# Binder edits against Metabacillus phosphoglycerate mutase

The target is phosphoglycerate mutase from Metabacillus.

Target sequence: MKIGLVRHFKVMKGYPSASLTQERLFQWIQEYDSSDIEGKEVNFKGTTWDRCFSSDLYRAEKTARQIYKGDIDIMEELREIPIYPLFKRNVKMPFPLWMLLIRLSWMVNHKSQLEKKVDVINRIEYVVKKAMENEEENILIVSHGALMIYIQKYLVKNGFSGPKITRAKNGVLYLFEKS

Starting minibinder sequence: SFDSLSGKEKFELLTFLFKRGKGIPIAEVIRRAANEDEEEVEELEEEAEKEPPETRAMVRFILQLLSI

Predicted complex (target, then binder):
Amino acid sequence: MKIGLVRHFKVMKGYPSASLTQERLFQWIQEYDSSDIEGKEVNFKGTTWDRCFSSDLYRAEKTARQIYKGDIDIMEELREIPIYPLFKRNVKMPFPLWMLLIRLSWMVNHKSQLEKKVDVINRIEYVVKKAMENEEENILIVSHGALMIYIQKYLVKNGFSGPKITRAKNGVLYLFEKS
Amino acid sequence: SFDSLSGKEKFELLTFLFKRGKGIPIAEVIRRAANEDEEEVEELEEEAEKEPPETRAMVRFILQLLSI
Repeated sequence: MKIGLVRHFKVMKGYPSASLTQERLFQWIQEYDSSDIEGKEVNFKGTTWDRCFSSDLYRAEKTARQIYKGDIDIMEELREIPIYPLFKRNVKMPFPLWMLLIRLSWMVNHKSQLEKKVDVINRIEYVVKKAMENEEENILIVSHGALMIYIQKYLVKNGFSGPKITRAKNGVLYLFEKS
Repeated sequence: SFDSLSGKEKFELLTFLFKRGKGIPIAEVIRRAANEDEEEVEELEEEAEKEPPETRAMVRFILQLLSI
């Protein structure tokens, strides 16, 4: 069986170029979550898909509906790893530093980040077990950059061969096969 | 190997590299890794492949963290 991972297409709302307060960061996230995508083509490398699973976040669902014809299983379990406020004060920092510190805090199980690594792994397990219910089928999964790193690690640990994902490119197929 | 480190161990290594101030400036790596432009990110990855193993691991770790 084959499992294909695709990160949603690039979101039209660009990344902030200036420093922003914590409140402004979370306002920007809401704007990003509601923004449209820049549709492109995905090279499926000759693979045909029997089913498609997608995150329920707008950017992912819209990507999935552009690249897959048929019914799509919309799954909250495929959402990006969420981010939460780090500070009690309205601290101001450049966007790259915000992302670095929030993701580092998540990595070390800091109390501010409410979804823990074990919870992320558990929802990935649910998705992959659902995909493997029929090992004769090829499954397309549309998801997000940070989550796809951990999906790739789980697939390799569970007998799939495929590329290592350091940073997923938008709209690129990462193909995994069970040997 | 860097990939075998726990999240805590990775954070400690990153902190150590911040303090050394050698090689590619860490602030520049962070700024470039957070760029939306795929060509800029690819250029960073290519430059990192020419660096010592510790620097390559640091760049890869930052790239993983800044995926959205």

All structures and binding outcomes here are computed predictions, with no experimental measurement behind them.

## R31A and Q64N

R31A and Q64N in the binder are predicted to weaken binding to the target. Originally, Arg31 in helix 2 only grazes target Pro96, while Gln64 in helix 4 rests on target Ile149 and Thr166. The shorter Asn may not reach that pair, but the mutant has no reliable pose to check. The starting design stays.

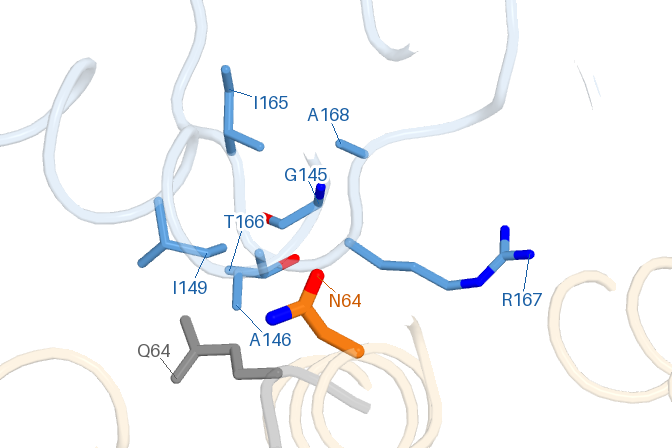
Q64N near target Ile149 and Thr166, with the old side chain gray, the new one orange and target residues blue. Throughout, dashed lines are the polar contacts of just the one model drawn; the text follows the consensus of the predictions, so the two can differ.

## R60Y and I68L

Predicted affinity after R60Y and I68L is essentially unchanged. Tyr60 in helix 4 lies against target Thr166, as Arg did. At the C-terminus, Leu68 trades target Phe95 for Trp28 within the same largely aromatic pocket, and its backbone hydrogen bonds extend from target Arg7 to His8 and Tyr15. Neither edit is kept.

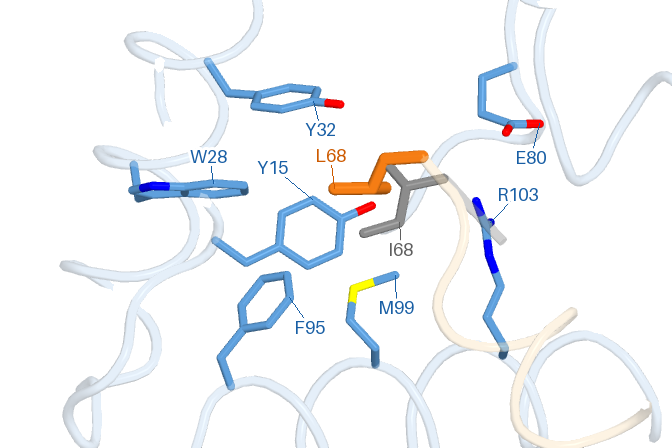
I68L among target Tyr15, Trp28, Tyr32, Phe95 and Met99.

## A34G and E36G

The pairing of A34G and E36G is computed to be favorable for binding. Ala34 in helix 2 contacts target Pro96, and Glu36 in the next loop contacts target Lys10, Gly14 and Tyr15. The glycines barely reach the target, but the pose shifts and binder Glu45 gains a salt bridge to target Arg167. Less bulk and more flexibility may let the binder settle differently. This mutant becomes the best design so far.

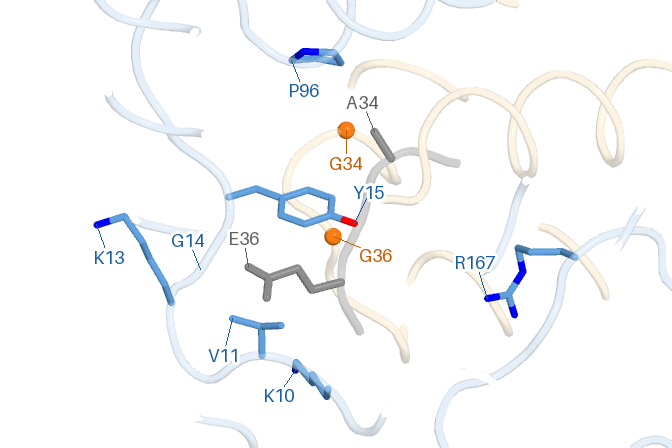
E36G and A34G near target Lys10, Gly14, Tyr15 and Pro96.

## E42K and L63F

Set against the best design so far, the E42K/L63F mutant is a weaker predicted binder. Position 42 in helix 3 makes no lasting contact as Glu or Lys. Phe63 in helix 4 meets target Arg167 more fully than Leu, while binder Ile68 loses its hydrogen bond to target Tyr15. Added positive charge may suit this basic region poorly, though the contacts do not settle the cause. Both edits are dropped.

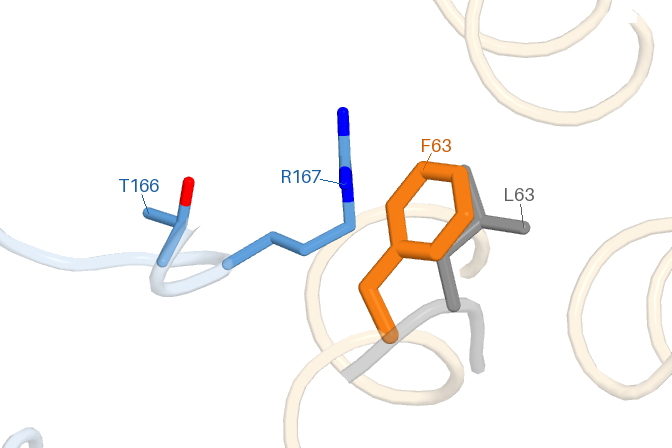
L63F beside target Thr166 and Arg167.

## L65I and I68M

L65I and I68M leave modelled binding about as it is. Ile65 in helix 4 keeps target Leu100 and Arg103 and exchanges Leu104 for Met107. Met68 leaves the aromatic pocket for target Arg103 and Ala146, while binder Ser67 takes over the backbone hydrogen bond to target Arg7. New contacts appear to offset lost ones, and the edits are not retained.

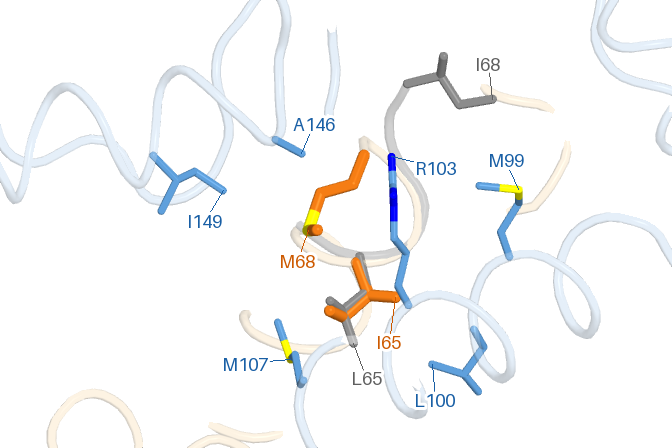
I68M and L65I near target Leu100, Arg103, Met107 and Ala146, with the old binder laid onto the new pose.

## E38D and F61R

Expected affinity is reduced after E38D and F61R. Beforehand, Glu38 in helix 3 forms a salt bridge with target Arg167, and Phe61 in helix 4 covers target Leu104 and Met107. The mutant cannot be placed with confidence. Shortening the acid or putting a charge on the hydrophobic patch could each be responsible, and neither is kept.

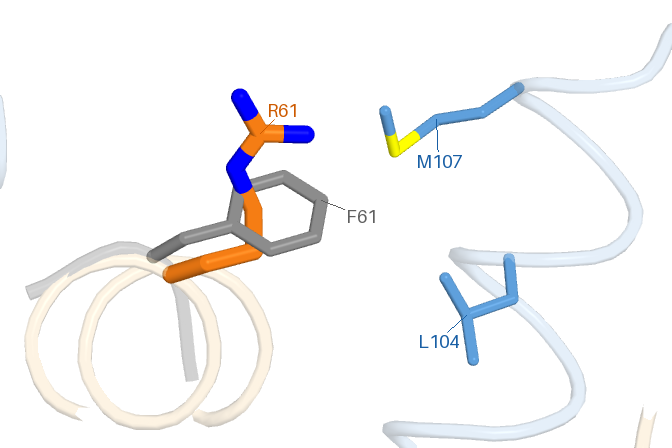
F61R beside target Leu104 and Met107.

## R60Y and L66H

R60Y with L66H has a favorable predicted effect. Tyr60 lies on target Thr166, which Arg no longer holds steadily in this pose. In helix 4, Leu66 contacts only target Pro96, whereas His66 also reaches Met99 and Leu100, hydrogen bonds to the Pro96 backbone and uses its own backbone to bond to target Tyr15. A ring that can both pack and hydrogen bond plausibly suits this site, although its effect is not isolated. Both edits are carried forward.

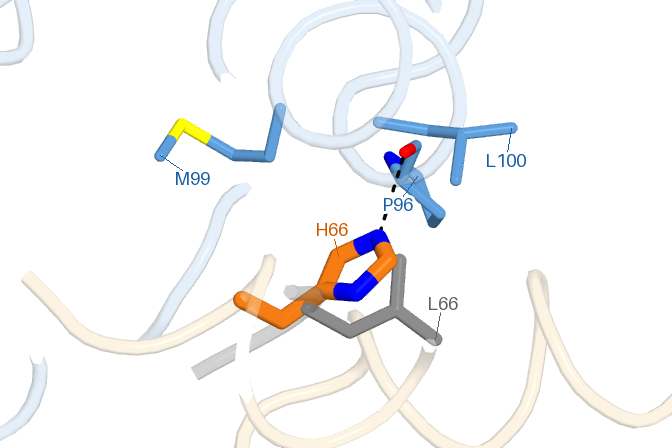
L66H against target Pro96, Met99 and Leu100.

## V41I and S67Q

The V41I/S67Q mutant is a stronger predicted binder than the best design so far. Ile41 in helix 3 leans on target Arg167, like Val. In the C-terminal loop, Gln67 preserves the contacts of Ser with target Arg103 and Gly145, and extends to Arg167 and a hydrogen bond with the Ala168 backbone. That longer polar reach may contribute to the gain. Both edits are adopted.

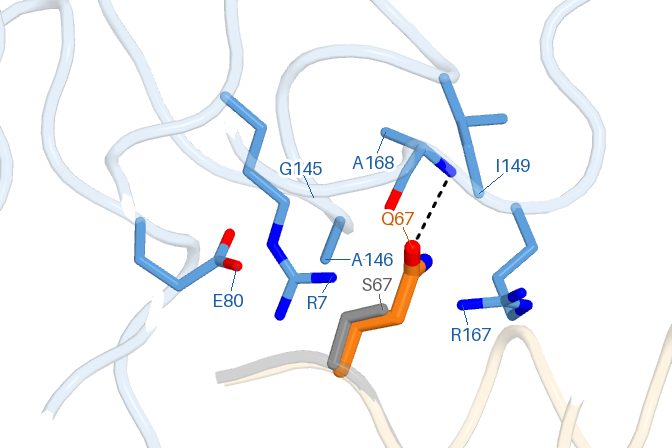
S67Q near target Gly145, Arg167 and Ala168.

## F18L, N35S, Q67E and I68L

F18L, N35S, Q67E and I68L together leave predicted binding roughly level. Leu18 in helix 1 loses the contact Phe makes with target Leu100, and loop residue 35 still only brushes target Tyr15. Glu67 exchanges the Ala168 hydrogen bond for a salt bridge to target Arg7. Leu68 adds target Trp28, Ile29 and Met99. The gains and losses may cancel, and the set is not kept.

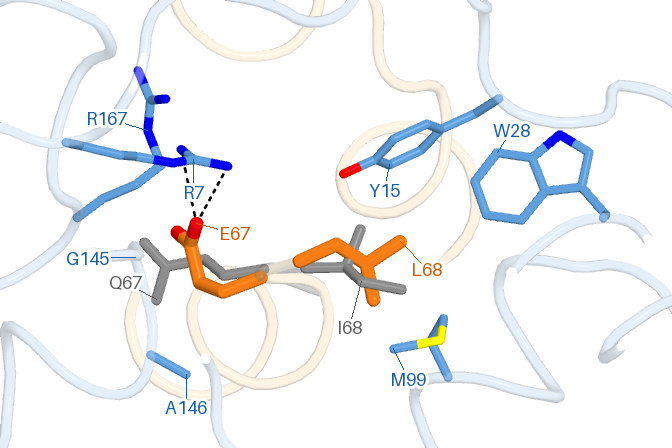
I68L and Q67E near target Arg7, Tyr15, Trp28, Met99 and Gly145.

## F11I, F18R, N35S and I68L

Computed affinity improves after F11I, F18R, N35S and I68L. Ile11 in helix 1 reaches target Leu104, where Phe has no steady contact. Arg18 gives up target Leu100, and Ser35 stays peripheral. Leu68 adds target Trp28 and Met99, with its backbone bonded to Arg7 and His8. N35S and I68L also occur in the preceding, neutral mutant, so the difference presumably involves Ile11, Arg18 or retaining Gln67. All four edits are carried forward.

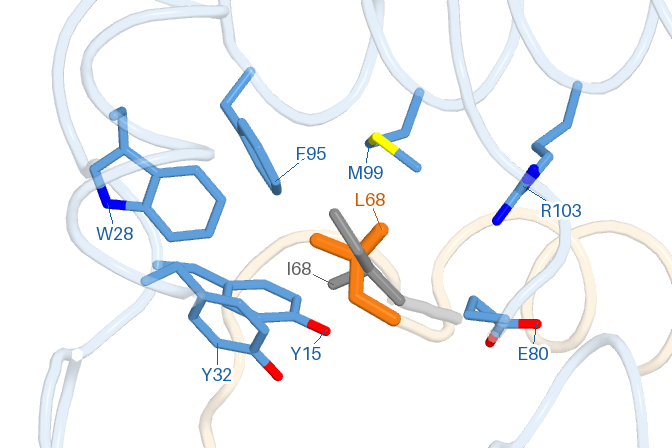
I68L surrounded by target Tyr15, Trp28, Tyr32 and Met99.

## I30M, R31N, E42I and L65T

The combination of I30M, R31N, E42I and L65T is modelled as unfavorable. Met30 in helix 2 adds target Leu97 to Pro96 and Leu100, while positions 31 and 42 remain marginal. The smaller, more polar Thr65 trades target Leu104 for Leu100. Binder Ile11 also leaves Leu104, and binder Asp3 loses its salt bridge to target Lys164. These losses may outweigh the added packing, and the edits are discarded.

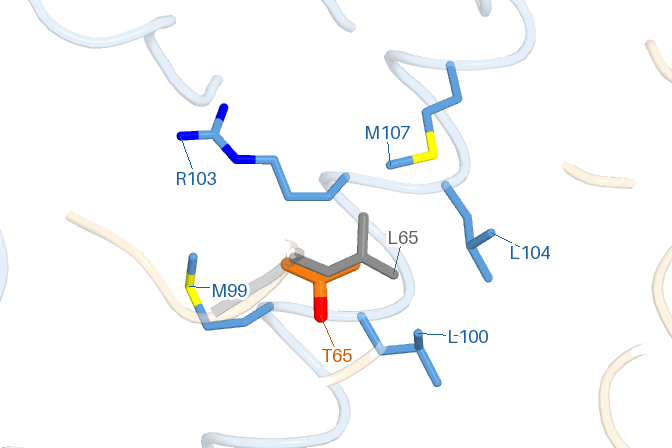
L65T near target Leu100, Arg103 and Leu104.

## G34K and S35G

Compared with the best design so far, the G34K/S35G mutant is a much weaker predicted binder. Gly34 sits lightly against target Tyr15, Phe95 and Pro96, with Ser35 just touching Tyr15. No dependable pose emerges for the mutant. A long, charged Lys may crowd a site where Gly and Ala fit, or another glycine may loosen the loop. Neither edit is kept.

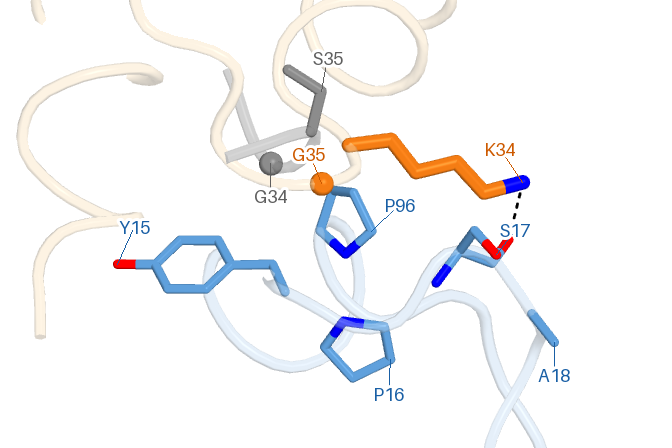
G34K and S35G near target Tyr15 and Pro96.

## S35W and L65W

S35W and L65W are predicted to weaken binding sharply. Trp35 finds no steady partner. Trp65 keeps target Arg103 but abandons Leu104 for Trp106, Ala146 and Tyr150. The binder's Ile11 contact and Asp3 salt bridge again disappear, suggesting that the large ring may disturb how the binder sits. The best design so far stands.

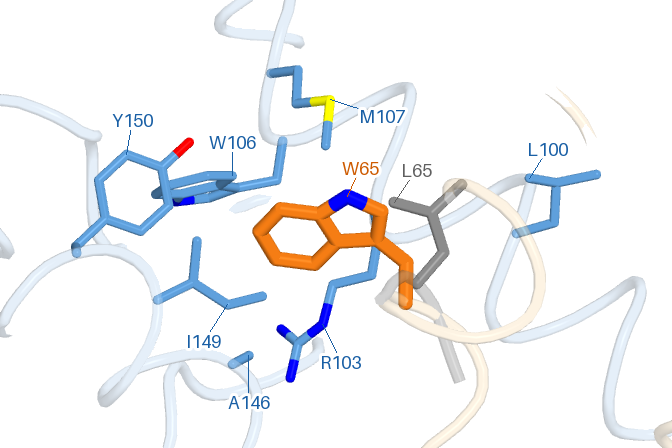
L65W among target Arg103, Trp106, Ala146 and Tyr150.

## I30E, R31F, E38Y and L68I

Predicted affinity falls steeply after I30E, R31F, E38Y and L68I. Glu30 puts a charge against nonpolar target Pro96 and Leu100, and Phe31 makes no stable contact. Tyr38 replaces the salt bridge to target Arg167 with packing on target Lys10. Ile68 stays in the pocket but loses the bonds to target Arg7 and His8. Since earlier designs tolerate Ile68, the charge changes are likelier causes. None is retained.

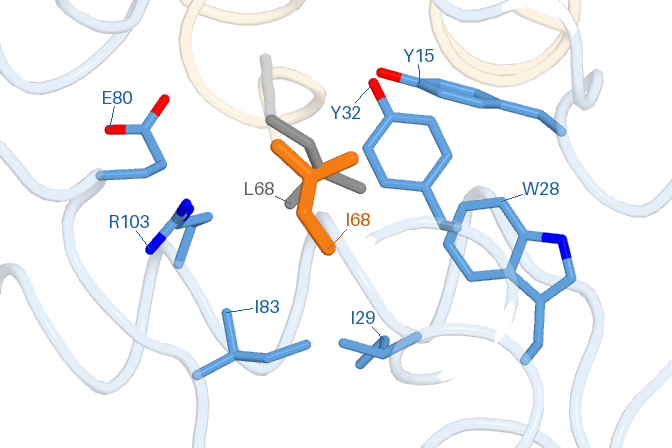
L68I among target Tyr15, Trp28, Ile29 and Tyr32.

## E45P, L63I, H66Q and Q67R

E45P, L63I, H66Q and Q67R are strongly unfavorable for modelled binding, and the pose becomes uncertain. Pro45 removes the acid paired with target Arg167 and may distort helix 3. Ile63 alters another Arg167 contact, Gln66 removes the ring lying on target Pro96, and Arg67 brings positive charge toward target arginines. Their separate effects are unknown, and all are dropped.

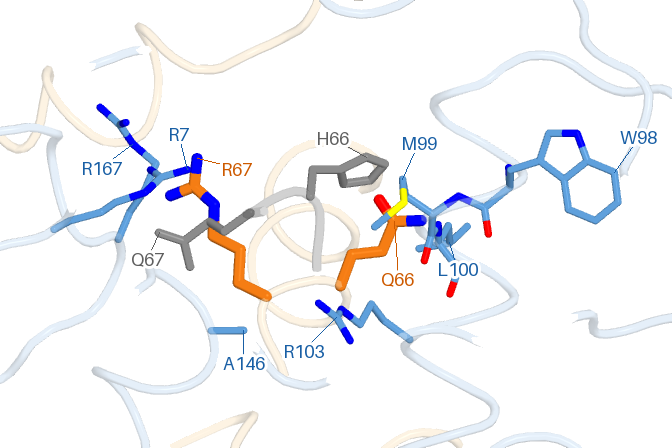
H66Q and Q67R near target Arg7, Met99, Leu100 and Arg167, with the mutant laid onto the earlier design's pose.

## D3L, R31Q, L63P and L65N

The D3L/R31Q/L63P/L65N mutant is expected to bind far more weakly than the best design so far. It has no trustworthy pose. Leu3, in the N-terminal loop, cannot form the salt bridge to target Lys164, while Gln31 replaces a marginal contact. Pro63 probably disrupts helix 4, and Asn65 puts a polar group where Leu meets target Leu104. The edits are not kept.

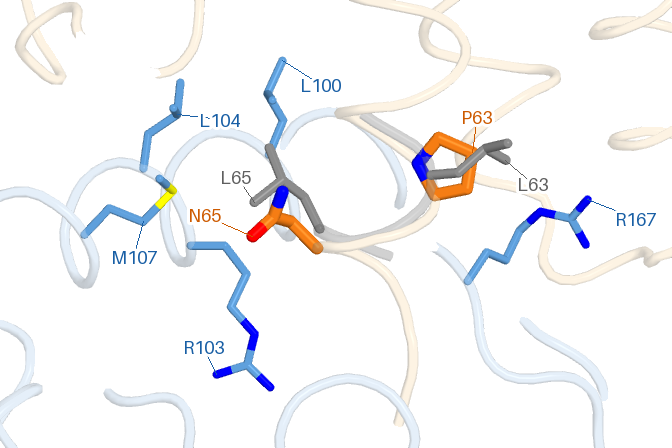
L65N and L63P near target Arg103, Leu104 and Arg167.

## Y60R, F61I, L65V and L68R

Y60R, F61I, L65V and L68R greatly weaken predicted binding. Arg60 still touches target Thr166, but Ile61 loses target Leu104 and Met107, and Val65 also leaves Leu104. Arg68 keeps its backbone bonds, yet gives up target Trp28 and Met99 and approaches target Arg59 and Arg103. Lost hydrophobic packing and charge repulsion are both plausible causes. The set is discarded.

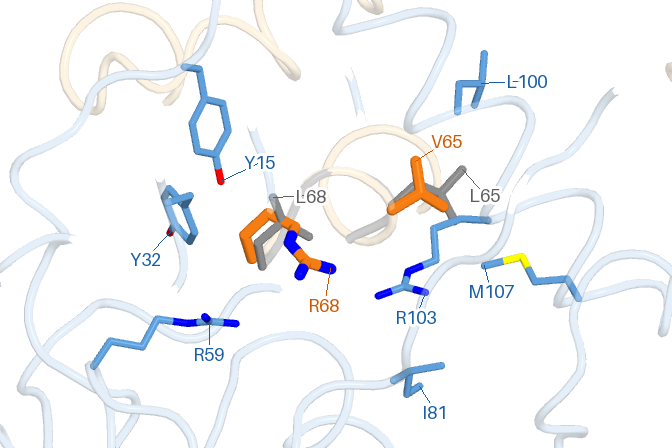
L68R and L65V near target Tyr15, Tyr32, Arg59, Arg103 and Met107.

## G7P and G36E

Computed affinity is markedly reduced after G7P and G36E. Pro7 in helix 1 presses on target Met107, which Gly only skims. Glu36 regains its original contacts with target Lys10 and Tyr15, while binder Gln64 loses its packing and hydrogen bond with target Thr166. Proline may strain the helix, or Glu36 may undo the benefit of the earlier glycine pair. Neither edit is kept.

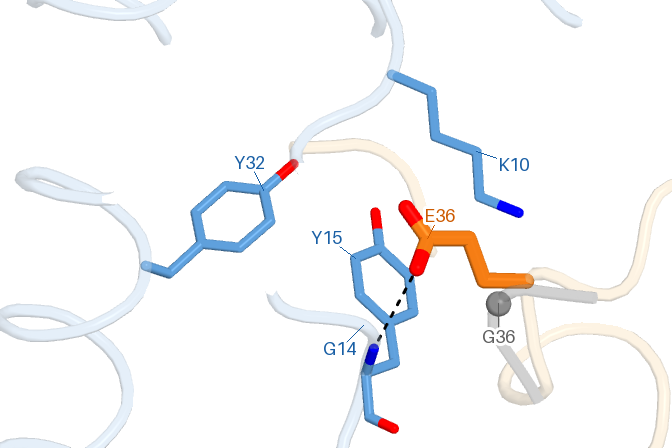
G36E beside target Lys10, Gly14 and Tyr15.

## Overall best design

The overall best design carries F11I, F18R, A34G, N35S, E36G, V41I, R60Y, L66H, S67Q and I68L. Its predicted binding is far better than the starting design's, and its interface is modelled with confidence.

Final sequence: SFDSLSGKEKIELLTFLRKRGKGIPIAEVIRRAGSGDEEEIEELEEEAEKEPPETRAMVYFILQLHQL

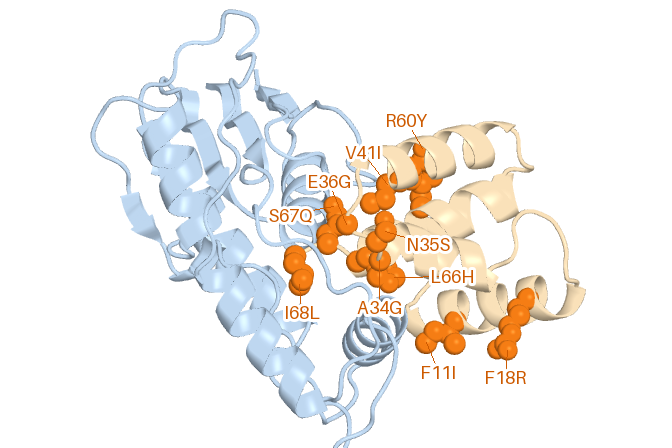
The whole final complex, with the target pale blue, the binder pale orange and side chains that differ from the start as orange spheres.

## What the target wants from a binder

Every mutant combines edits, so preferences at single positions are inferences. The predictions favor an interface carried by helix 4 and the C-terminal loop. Binder Phe61 and a medium-sized aliphatic residue at 65 cover the target helix bearing Leu104, supported by Ile11, while Ile30 covers target Pro96 and Leu100. His66 combines packing with hydrogen bonding around target Pro96. Tyr60 and Gln64 engage target Thr166, and Gln67 reaches the target Ala168 backbone. Leu68 fills the pocket of target Tyr15, Trp28, Tyr32 and Met99, with its backbone bonded to Arg7 and His8.

Around this core, the predictions favor acids facing the target's basic residues: Asp3 for Lys164, and Glu38 and Glu45 for Arg167, against which binder Ile41 and Leu63 also pack. They favor glycines at binder positions 34 and 36 as well. They disfavor mutants with proline in the helices, charge at hydrophobic positions 30 and 61, arginine at 67 or 68, or a small, polar or very bulky residue at 65.